The target was a bacterial AlpA family phage regulatory protein.

Target sequence: MSKPDFSILAKTWPSPFVARTEVRNFSGGLIDSKTLANMDSQGAGPEGRFRIGRKIGYPVQSVIKWLEGRLAE

Starting antibody Fv, numbered sequentially along each chain: VH: QVQLVQSGAEVKKPGASVKVSCRASGYNIRDHVLSWVRQAPGQGLEWMGWIFAGIYMADYSQKLQGRVTMTTDTSTNTVYMELRTLQSDDTAVYYCARHDFVDDDIFSGPSMDVWGQGTTVTVSS VL: DVVMTQSPLSLPVTLGQPASISCRSSQSLLKLYGNQLLNWFQQGPGQSPRRLIYKASNRASGVPDRFSGSGSGTDFTLKISRVEAEDVGVYYCMQEDPYQYTFGGGTKVEIK

In silico complex, binder last:
């Protein structure tokens, strides 16, 4: 079975960053904000997480790499 | 009030390096993206790259990849751009410009909302 | 790479008359949520650039309402409804690919 190519998600996204609140829309429903929050609390979320005020964000490429790692399992 | 103040003019010989500073006031550089843009004499604007200090992430123009490095010093609220292996066609005014990417809910806020005054770098034999 | 083409290269204008500058992208600049990632900047003589328009049609803070942006996909226009003396300078469009930004070649506006 071929592996999904998540790099296409970056091509239509209007930012180099994904807000946690937007991760469901970014991923086409594959992950949501609660899932990322849980994974972050366990040290297993995407690399490069940042906080500015109340906003949590991630580099787009970090989310893509993280999604690829989950499917390779 | 947000301001970007750049270091002074530089004169360099071919093969040397230059490091231009951009000190921010009115905001914390950890919370925003900052680009460098250059303009050769009589020419248009050319984007060089951006840096996000908050996670030590930078992305450079394909043309300059390998010759440019952007760094930060958060204790002085300053961003640096270093361009190596200078040639005469690197003679330009170099600008820093802030991206207020957090101005909206999807981190796509307006690019280059505040500009530095520019730093003239002259590369001559 | 995205190529940005501006026209005209030079635009002599009469005070009080409208002016229009065109910018064309080699690829669509439309992203999700209807974002058109196209900006307009003005650079007066001897000055740093300043932002006029972002996301194709939004006026930046402090920009007079005589400036307006329009367009979609690959074709964009900056309009000045009534040119004033301080409007002289070079105007640049810029596309935002989140990983690589490209300016147009510039349009020099001068009073004839």
């Amino acid at each position: 079975m071929s592996k999904p190519d998540f790099s296409i998600l970056a091509k239509t996204w209007p930012s180099p960053f994904v807000a946690r609140t937007e991760v469901r829309n970014f991923s086409g429903g594959l992950i949501d904000s609660k899932t990322l929050a849980n994974m972050d609390s366990q040290g297993a979320g995407p690399e490069g997480r940042f906080r500015i005020g109340r906003k949590i964000g991630y580099p787009v490429q970090s989310v893509i790499k993280w999604l690829e790692g989950r499917l390779a399992e | 009030q947000v301001q970007l103040v750049q270091s002074g003019a530089e004169v360099k010989k071919p093969g040397a390096s230059v490091k231009v500073s951009c000190r921010a006031s009115g905001y914390n550089i950890r919370d925003h993206v900052l680009s460098w843009v250059r303009q050769a004499p009589g020419q248009g604007l050319e984007w060089m790259g951006w840096i996000f200090a908050g996670i030590y992430m930078a992305d450079y123009s394909q043309k300059l990849q390998g010759r440019v490095t952007m760094t930060t010093d958060t204790s002085t609220n300053t961003v640096y751009m270093e361009l190596r292996t200078l040639q005469s066609d690197d003679t330009a005014v170099y600008y820093c410009a802030r991206h207020d990417f957090v101005d909206d809910d999807i981190f796509s806020g307006p690019s280059m909302d505040v500009w530095g005054q520019g730093t003239t770098v002259t590369v001559s034999s | 790479d995205v190529v940005m083409t501006q026209s005209p290269l030079s635009l002599p204008v009469t005070l009080g008359q409208p002016a229009s500058i065109s910018c064309r992208s080699s690829q669509s600049l439309l992203k999700l949520y209807g974002n058109q990632l196209l900006n307009w900047f003005q650079q007066g003589p001897g000055q740093s650039p300043r932002r006029l328009i972002y996301k194709a049609s939004n006026r930046a803070s402090g920009v007079p309402d005589r400036f307006s942006g329009s367009g979609s996909g690959t074709d964009f226009t900056l309009k000045i409804s009534r040119v004033e003396a301080e409007d002289v300078g070079v105007y640049y469009c810029m596309q935002e690919d989140p990983y690589q930004y490209t300016f147009g070649g510039g349009t020099k506006v001068e009073i004839k």

Nothing here was measured; every structure and outcome is a computed prediction.

Round 1. The heavy-chain L34I+D105N+I106T and light-chain P98A variant was dropped, predicted to bind worse than the starting design. Light-chain A98 only grazed target S15 and P16, where proline had packed. Heavy-chain N105 and T106 gained hydrogen bonds to target K55 and S15, but nearby V102 lost its hold on target I52 and K55, possibly outweighing those gains.

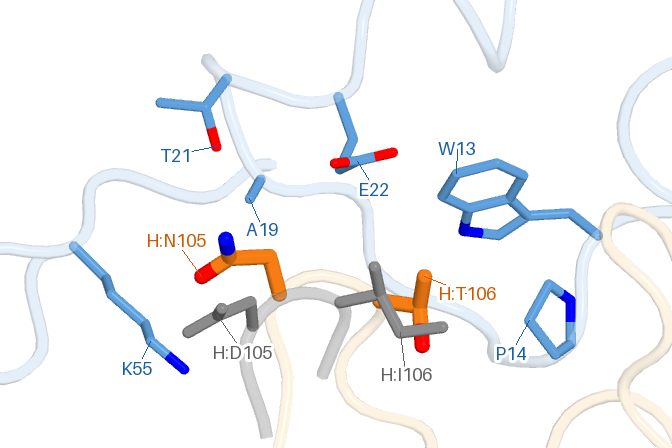
Heavy-chain D105N+I106T near target W13, P14, E22 and K55, with old side chains gray, new ones orange and target residues blue. Throughout, dashed lines are the polar contacts of just the one model drawn; the text follows the consensus of the predictions, so the two can differ.

Round 2. Heavy-chain F52L+S108D with light-chain K31R+P98V rendered predicted binding far weaker than at the start. The original residues had covered target K11 through F17, plus F50. The variant could not be placed reliably, so contacts offered no explanation.

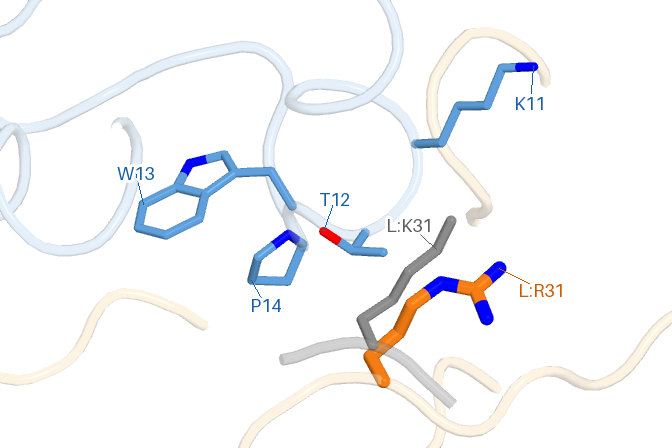
Light-chain K31R, overlaid on the earlier pose, beside target K11 to P14.

Round 3. Computationally, the binder carrying heavy-chain G54Q+I106G+S108T and light-chain P98Q bound favorably compared with the starting design and became the current lead. Where proline had rested against target S15 and P16, light-chain Q98 hydrogen-bonded to the target backbone at A10, K11, W13 and P14. Heavy-chain Q54, in CDR-H2, reached target F50 and the R51 backbone, which glycine had not. Glutamine's amide can both donate and accept hydrogen bonds, which plausibly suited this exposed backbone, though no mutation was tested alone. Heavy-chain G106 gave up packing against target E22, while T108 stayed on target P14.

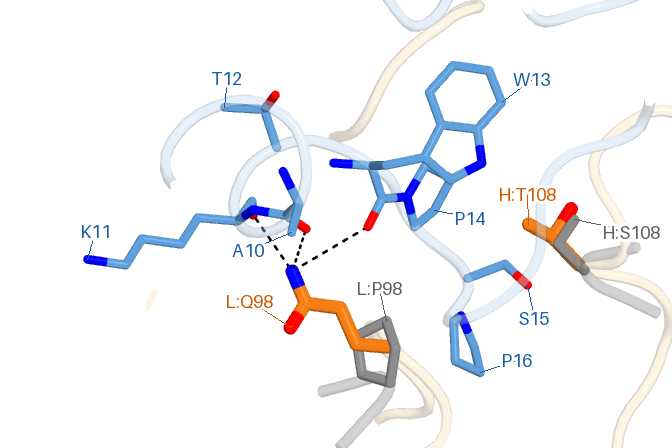
Light-chain P98Q and heavy-chain S108T along target A10 to P16.

Round 4. Heavy-chain I55V+D105S with light-chain Y33S+E96Q was computed against the current lead; the outcome was negative for binding. Heavy-chain V55 no longer reached target P59, and S105 lost the aspartate's salt bridge to target K55. Light-chain S33 lacked the tyrosine's hydrogen bonds to target E22 and N25. Lost reach and charge were likely costs.

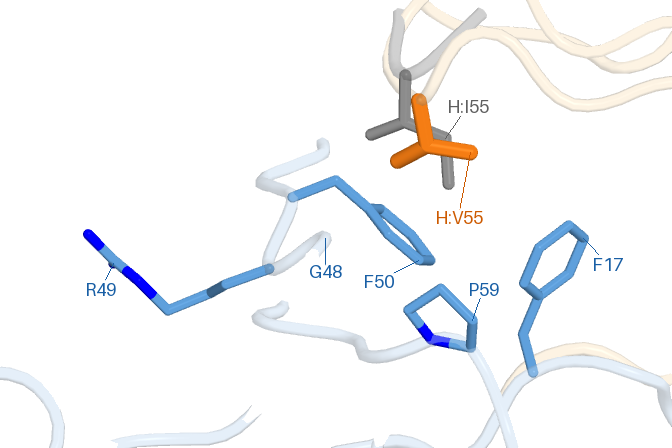
Heavy-chain I55V near target F17, F50 and P59.

Round 5. For heavy-chain I55S with light-chain L37I+E96I, the predicted call was far worse than the current lead. Isoleucine at heavy-chain 55 had nestled against target F50 and P59; small, polar serine merely skimmed them, probably a poor match for this hydrophobic patch. Light-chain Y33, though unchanged, also lost its hydrogen bonds.

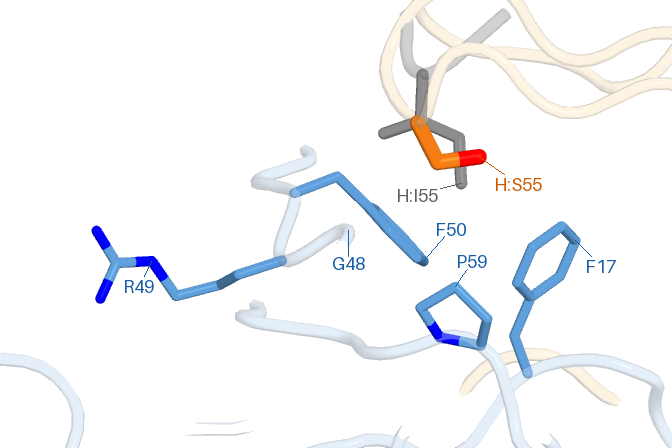
Heavy-chain I55S near target F17, G48, F50 and P59.

Round 6. The heavy-chain V102Y+D104E and light-chain D97V+Y99F variant was a drop, expected to bind worse than the current lead. Heavy-chain Y102 lost valine's contact with target I52, perhaps through excess bulk. Light-chain F99 kept target P16 and F17 but not S15, and neighboring Q98 lost its bonds to target K11 and P14.

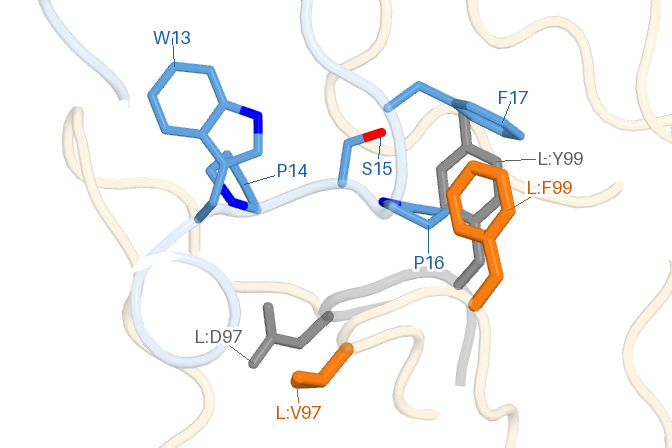
Light-chain D97V+Y99F beside target W13 to F17.

Round 7. Heavy-chain Q54L+D104S with light-chain Y33G rendered the modelled binder less potent at binding than the current lead. Heavy-chain L54 lay against target F50 and I52, but its hydrocarbon side chain could not hydrogen-bond to target R51. Light-chain G33 let go of target E22 and N25. New backbone bonds, including one between heavy-chain S104 and target K55, apparently did not compensate.

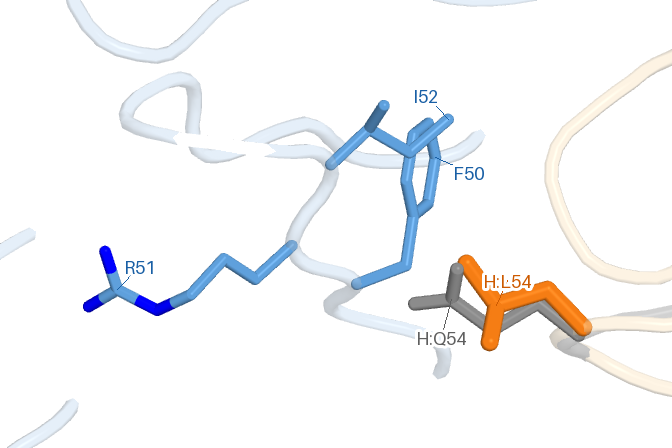
Heavy-chain Q54L beside target F50, R51 and I52.

Round 8. Computationally, the binder carrying heavy-chain F107L and light-chain L32Y+Y33F+E96N bound unfavorably compared with the current lead. Heavy-chain L107 covered less of the target's strands than the aromatic ring had, missing V18 and G57. Light-chain F33, lacking a hydroxyl, lost the bonds to target E22 and N25. These losses may have masked new bonds from light-chain Y32 to the target backbone at T12 and N25.

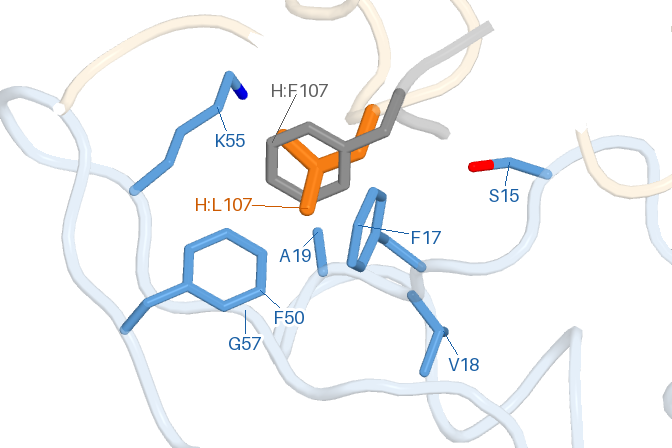
Heavy-chain F107L among target F17, V18, A19, F50 and G57.

Round 9. Computed against the current lead, heavy-chain D105P with light-chain L37F+Y99N came out negative for binding. Heavy-chain P105 traded the salt bridge with target K55 for contact with target W13 and E22. Light-chain N99 left target S15 through F17, where tyrosine had lain, and heavy-chain F107 also slipped off target F17. Reduced aromatic cover probably contributed.

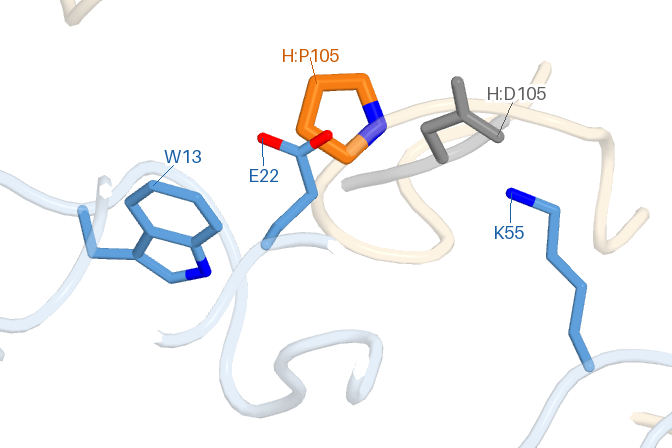
Heavy-chain D105P near target W13, E22 and K55.

Round 10. Heavy-chain I55V+F101M+F107T drew a predicted call of far worse than the current lead. In CDR-H3, F107 had spanned target F17, V18, A19, F50 and G57, whereas threonine made no lasting contact, probably leaving that hydrophobic surface unfilled. Heavy-chain V55 again missed target P59, while M101 retained target I52.

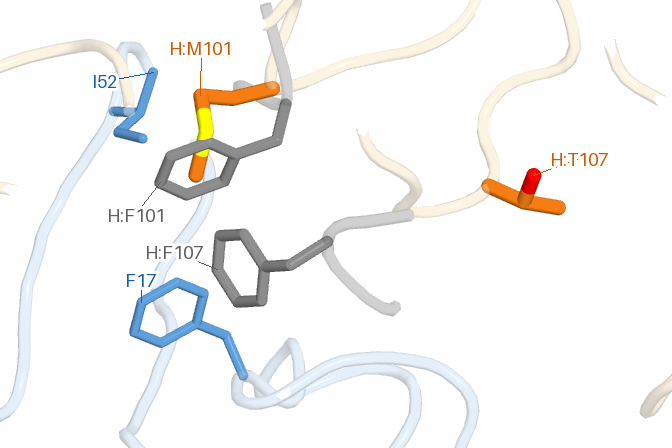
Heavy-chain F101M+F107T near target F17 and I52, with the old binder overlaid on the new pose.

Round 11. The heavy-chain N28T and light-chain L37G+D97V variant was dropped, predicted to bind far worse than the current lead. Of the replaced residues, only light-chain L37 had sat firmly against the target, at P14. No trustworthy pose emerged, so the cause stayed open.

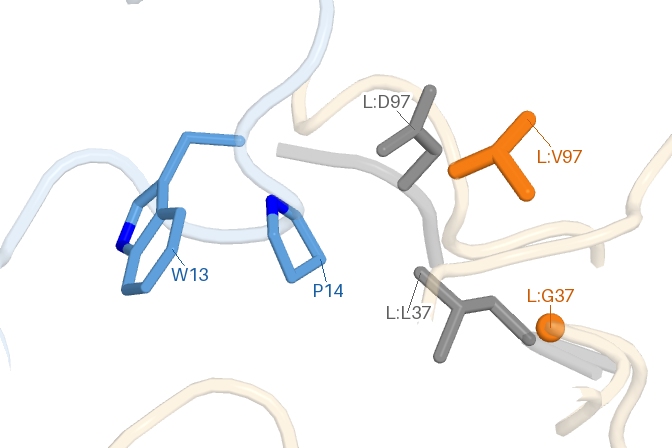
Light-chain L37G+D97V, overlaid on the earlier pose, near target W13 and P14.

Round 12. Light-chain Y33F+Q98R+Y99R rendered computed binding far weaker than the current lead's. Of glutamine's backbone bonds, R98 kept only that to target A10. Light-chain R99 abandoned target S15 through F17 for Q61, and light-chain F33 again made no hydrogen bonds. Adjacent long, charged side chains seemed ill-suited to replace an amide and a ring.

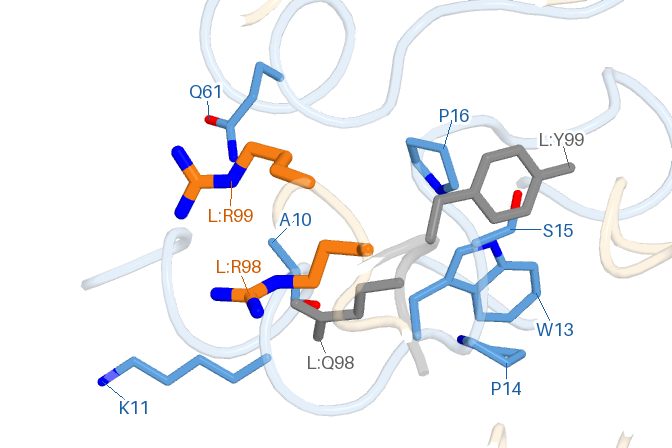
Light-chain Q98R+Y99R near target A10, S15, P16 and Q61.

Round 13. Computationally, the binder carrying heavy-chain D31G+F101W and light-chain L37F bound unfavorably compared with the current lead. Heavy-chain G31 largely released target I52, but W101 added target F17 and F50, and light-chain F37 stayed on target P14. The contacts did not clearly explain the decline.

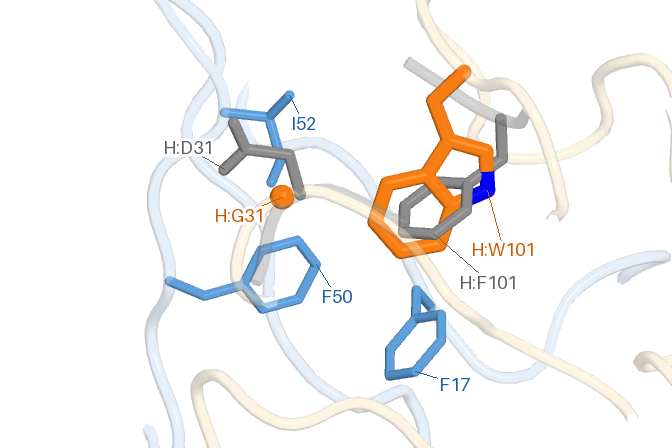
Heavy-chain D31G+F101W near target F17, F50 and I52.

Round 14. Heavy-chain D31G+F52L with light-chain Y33L was computed against the current lead; the outcome was strongly negative for binding. Heavy-chain F52 had bridged target F17, F50 and I52, of which leucine held only F17. Light-chain L33 could not hydrogen-bond to target E22 or N25. Hydrophobicity alone seemed a poor substitute for these aromatics.

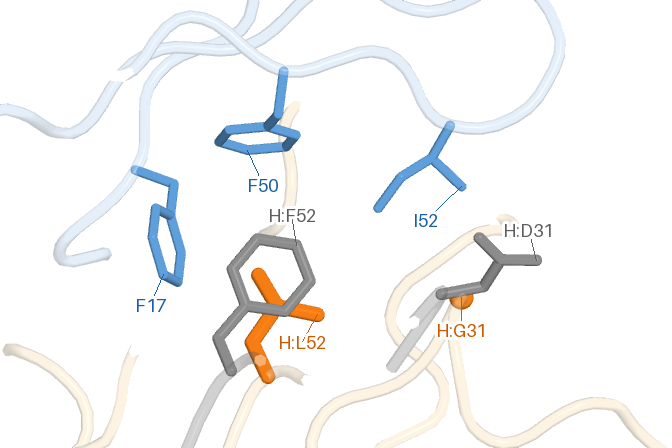
Heavy-chain D31G+F52L near target F17, F50 and I52.

Round 15. For heavy-chain Y56D+P110L with light-chain L32Y, the predicted call was better, and this variant replaced the current lead. Leucine at light-chain 32 had touched only target W13; tyrosine also reached target N25 and paired backbone to backbone with target T12. Its CDR-L1 neighbors gained contacts too, although light-chain Q98 lost its bonds to target K11 and P14. A better-seated CDR-L1 was a plausible cause, but the heavy-chain mutations, neither in steady contact, could have helped indirectly.

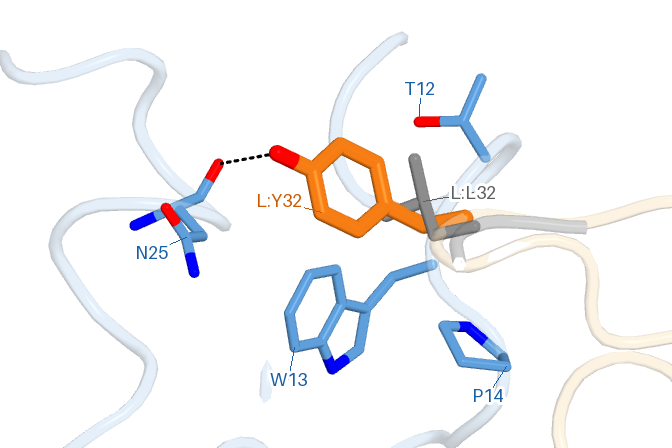
Light-chain L32Y beside target T12, W13, P14 and N25.

Round 16. The heavy-chain V33L+L34I+F107L variant was a drop, modelled to bind worse than the current lead. Heavy-chain L33 still met target F17, but L107 lost target F17, V18, I56 and G57 while picking up K55. As in round 8, leucine appeared unable to match the ring's broad footprint.

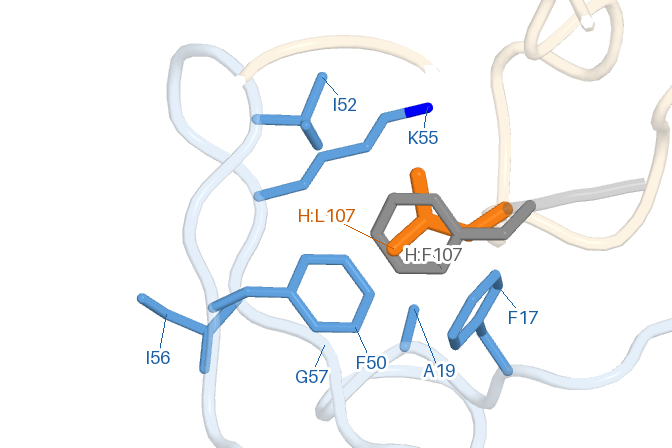
Heavy-chain F107L among target F17, A19, F50, K55, I56 and G57.

Round 17. Heavy-chain G106T+M112I with light-chain K31G+Y99F rendered the binder less potent in predicted binding than the current lead. Light-chain K31 had lain along target T12 through P14 and bonded to the target K11 backbone; glycine only brushed T12. This loss may have outweighed new contacts from heavy-chain T106 to target E22 and from light-chain F99 to target A10, W13 and S15.

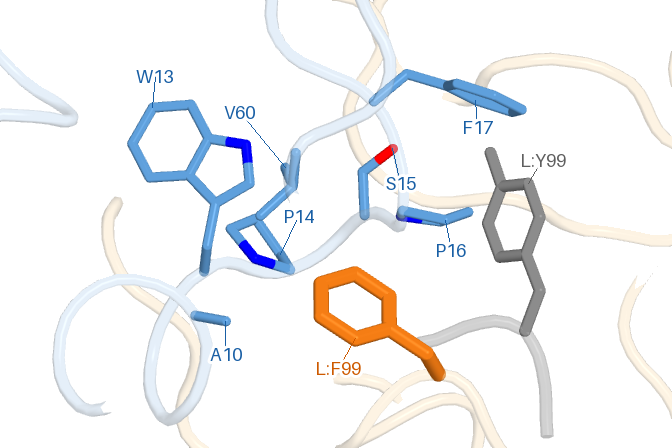
Light-chain Y99F near target A10, W13, S15, P16 and F17.

Round 18. Computationally, the binder carrying heavy-chain V33Y+Q54F and light-chain K31L+Y33G bound very unfavorably compared with the current lead. The replaced residues had supplied hydrogen bonds to target R51, K11, E22 and N25, but without a dependable pose their removal remained only a suspected cause.

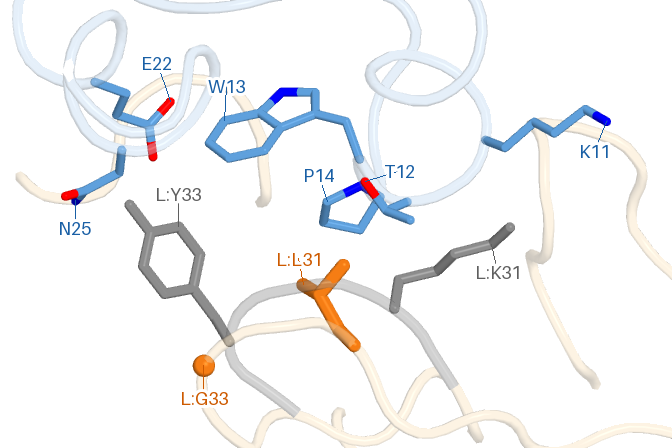
Light-chain K31L+Y33G, overlaid on the earlier pose, near target K11 to P14, E22 and N25.

The best design came from round 15 and was predicted to bind far better than the start. It carried heavy-chain G54Q+Y56D+I106G+S108T+P110L and light-chain L32Y+P98Q.

Final sequence: VH: QVQLVQSGAEVKKPGASVKVSCRASGYNIRDHVLSWVRQAPGQGLEWMGWIFAQIDMADYSQKLQGRVTMTTDTSTNTVYMELRTLQSDDTAVYYCARHDFVDDDGFTGLSMDVWGQGTTVTVSS VL: DVVMTQSPLSLPVTLGQPASISCRSSQSLLKYYGNQLLNWFQQGPGQSPRRLIYKASNRASGVPDRFSGSGSGTDFTLKISRVEAEDVGVYYCMQEDQYQYTFGGGTKVEIK

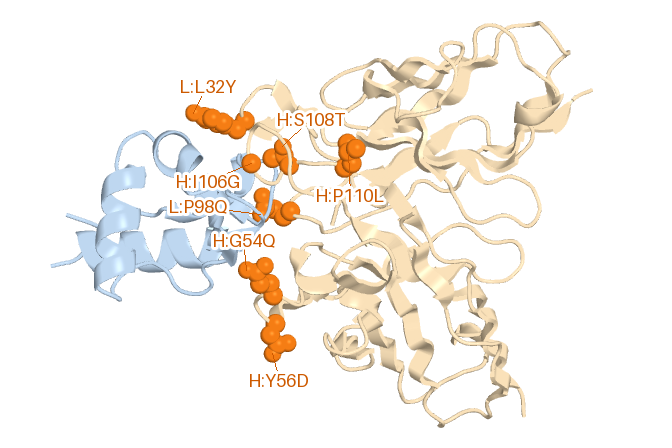
The whole final complex, with the target pale blue, the binder pale orange and side chains differing from the start as orange spheres.

The predictions favored broad hydrophobic cover of the target's strands around F17, F50, I52 and P59, supplied by phenylalanines at heavy-chain 52 and 107 and isoleucine at 55. At the edge of that patch, heavy-chain Q54 bonded to the target R51 backbone. Along target A10 to F17, they favored light-chain K31 and Q98 for backbone hydrogen bonds, with light-chain Y32 against target W13 and light-chain Y99 over target P16 and F17. Light-chain Y33 provided a hydroxyl for target E22 and N25.

The predictions disfavored shrinking heavy-chain 52, 55 or 107, replacing light-chain K31, Y33 or Y99, and swapping either new glutamine for the hydrophobic or charged residues tried. Because mutations always came in groups, these preferences remained inferences about individual positions.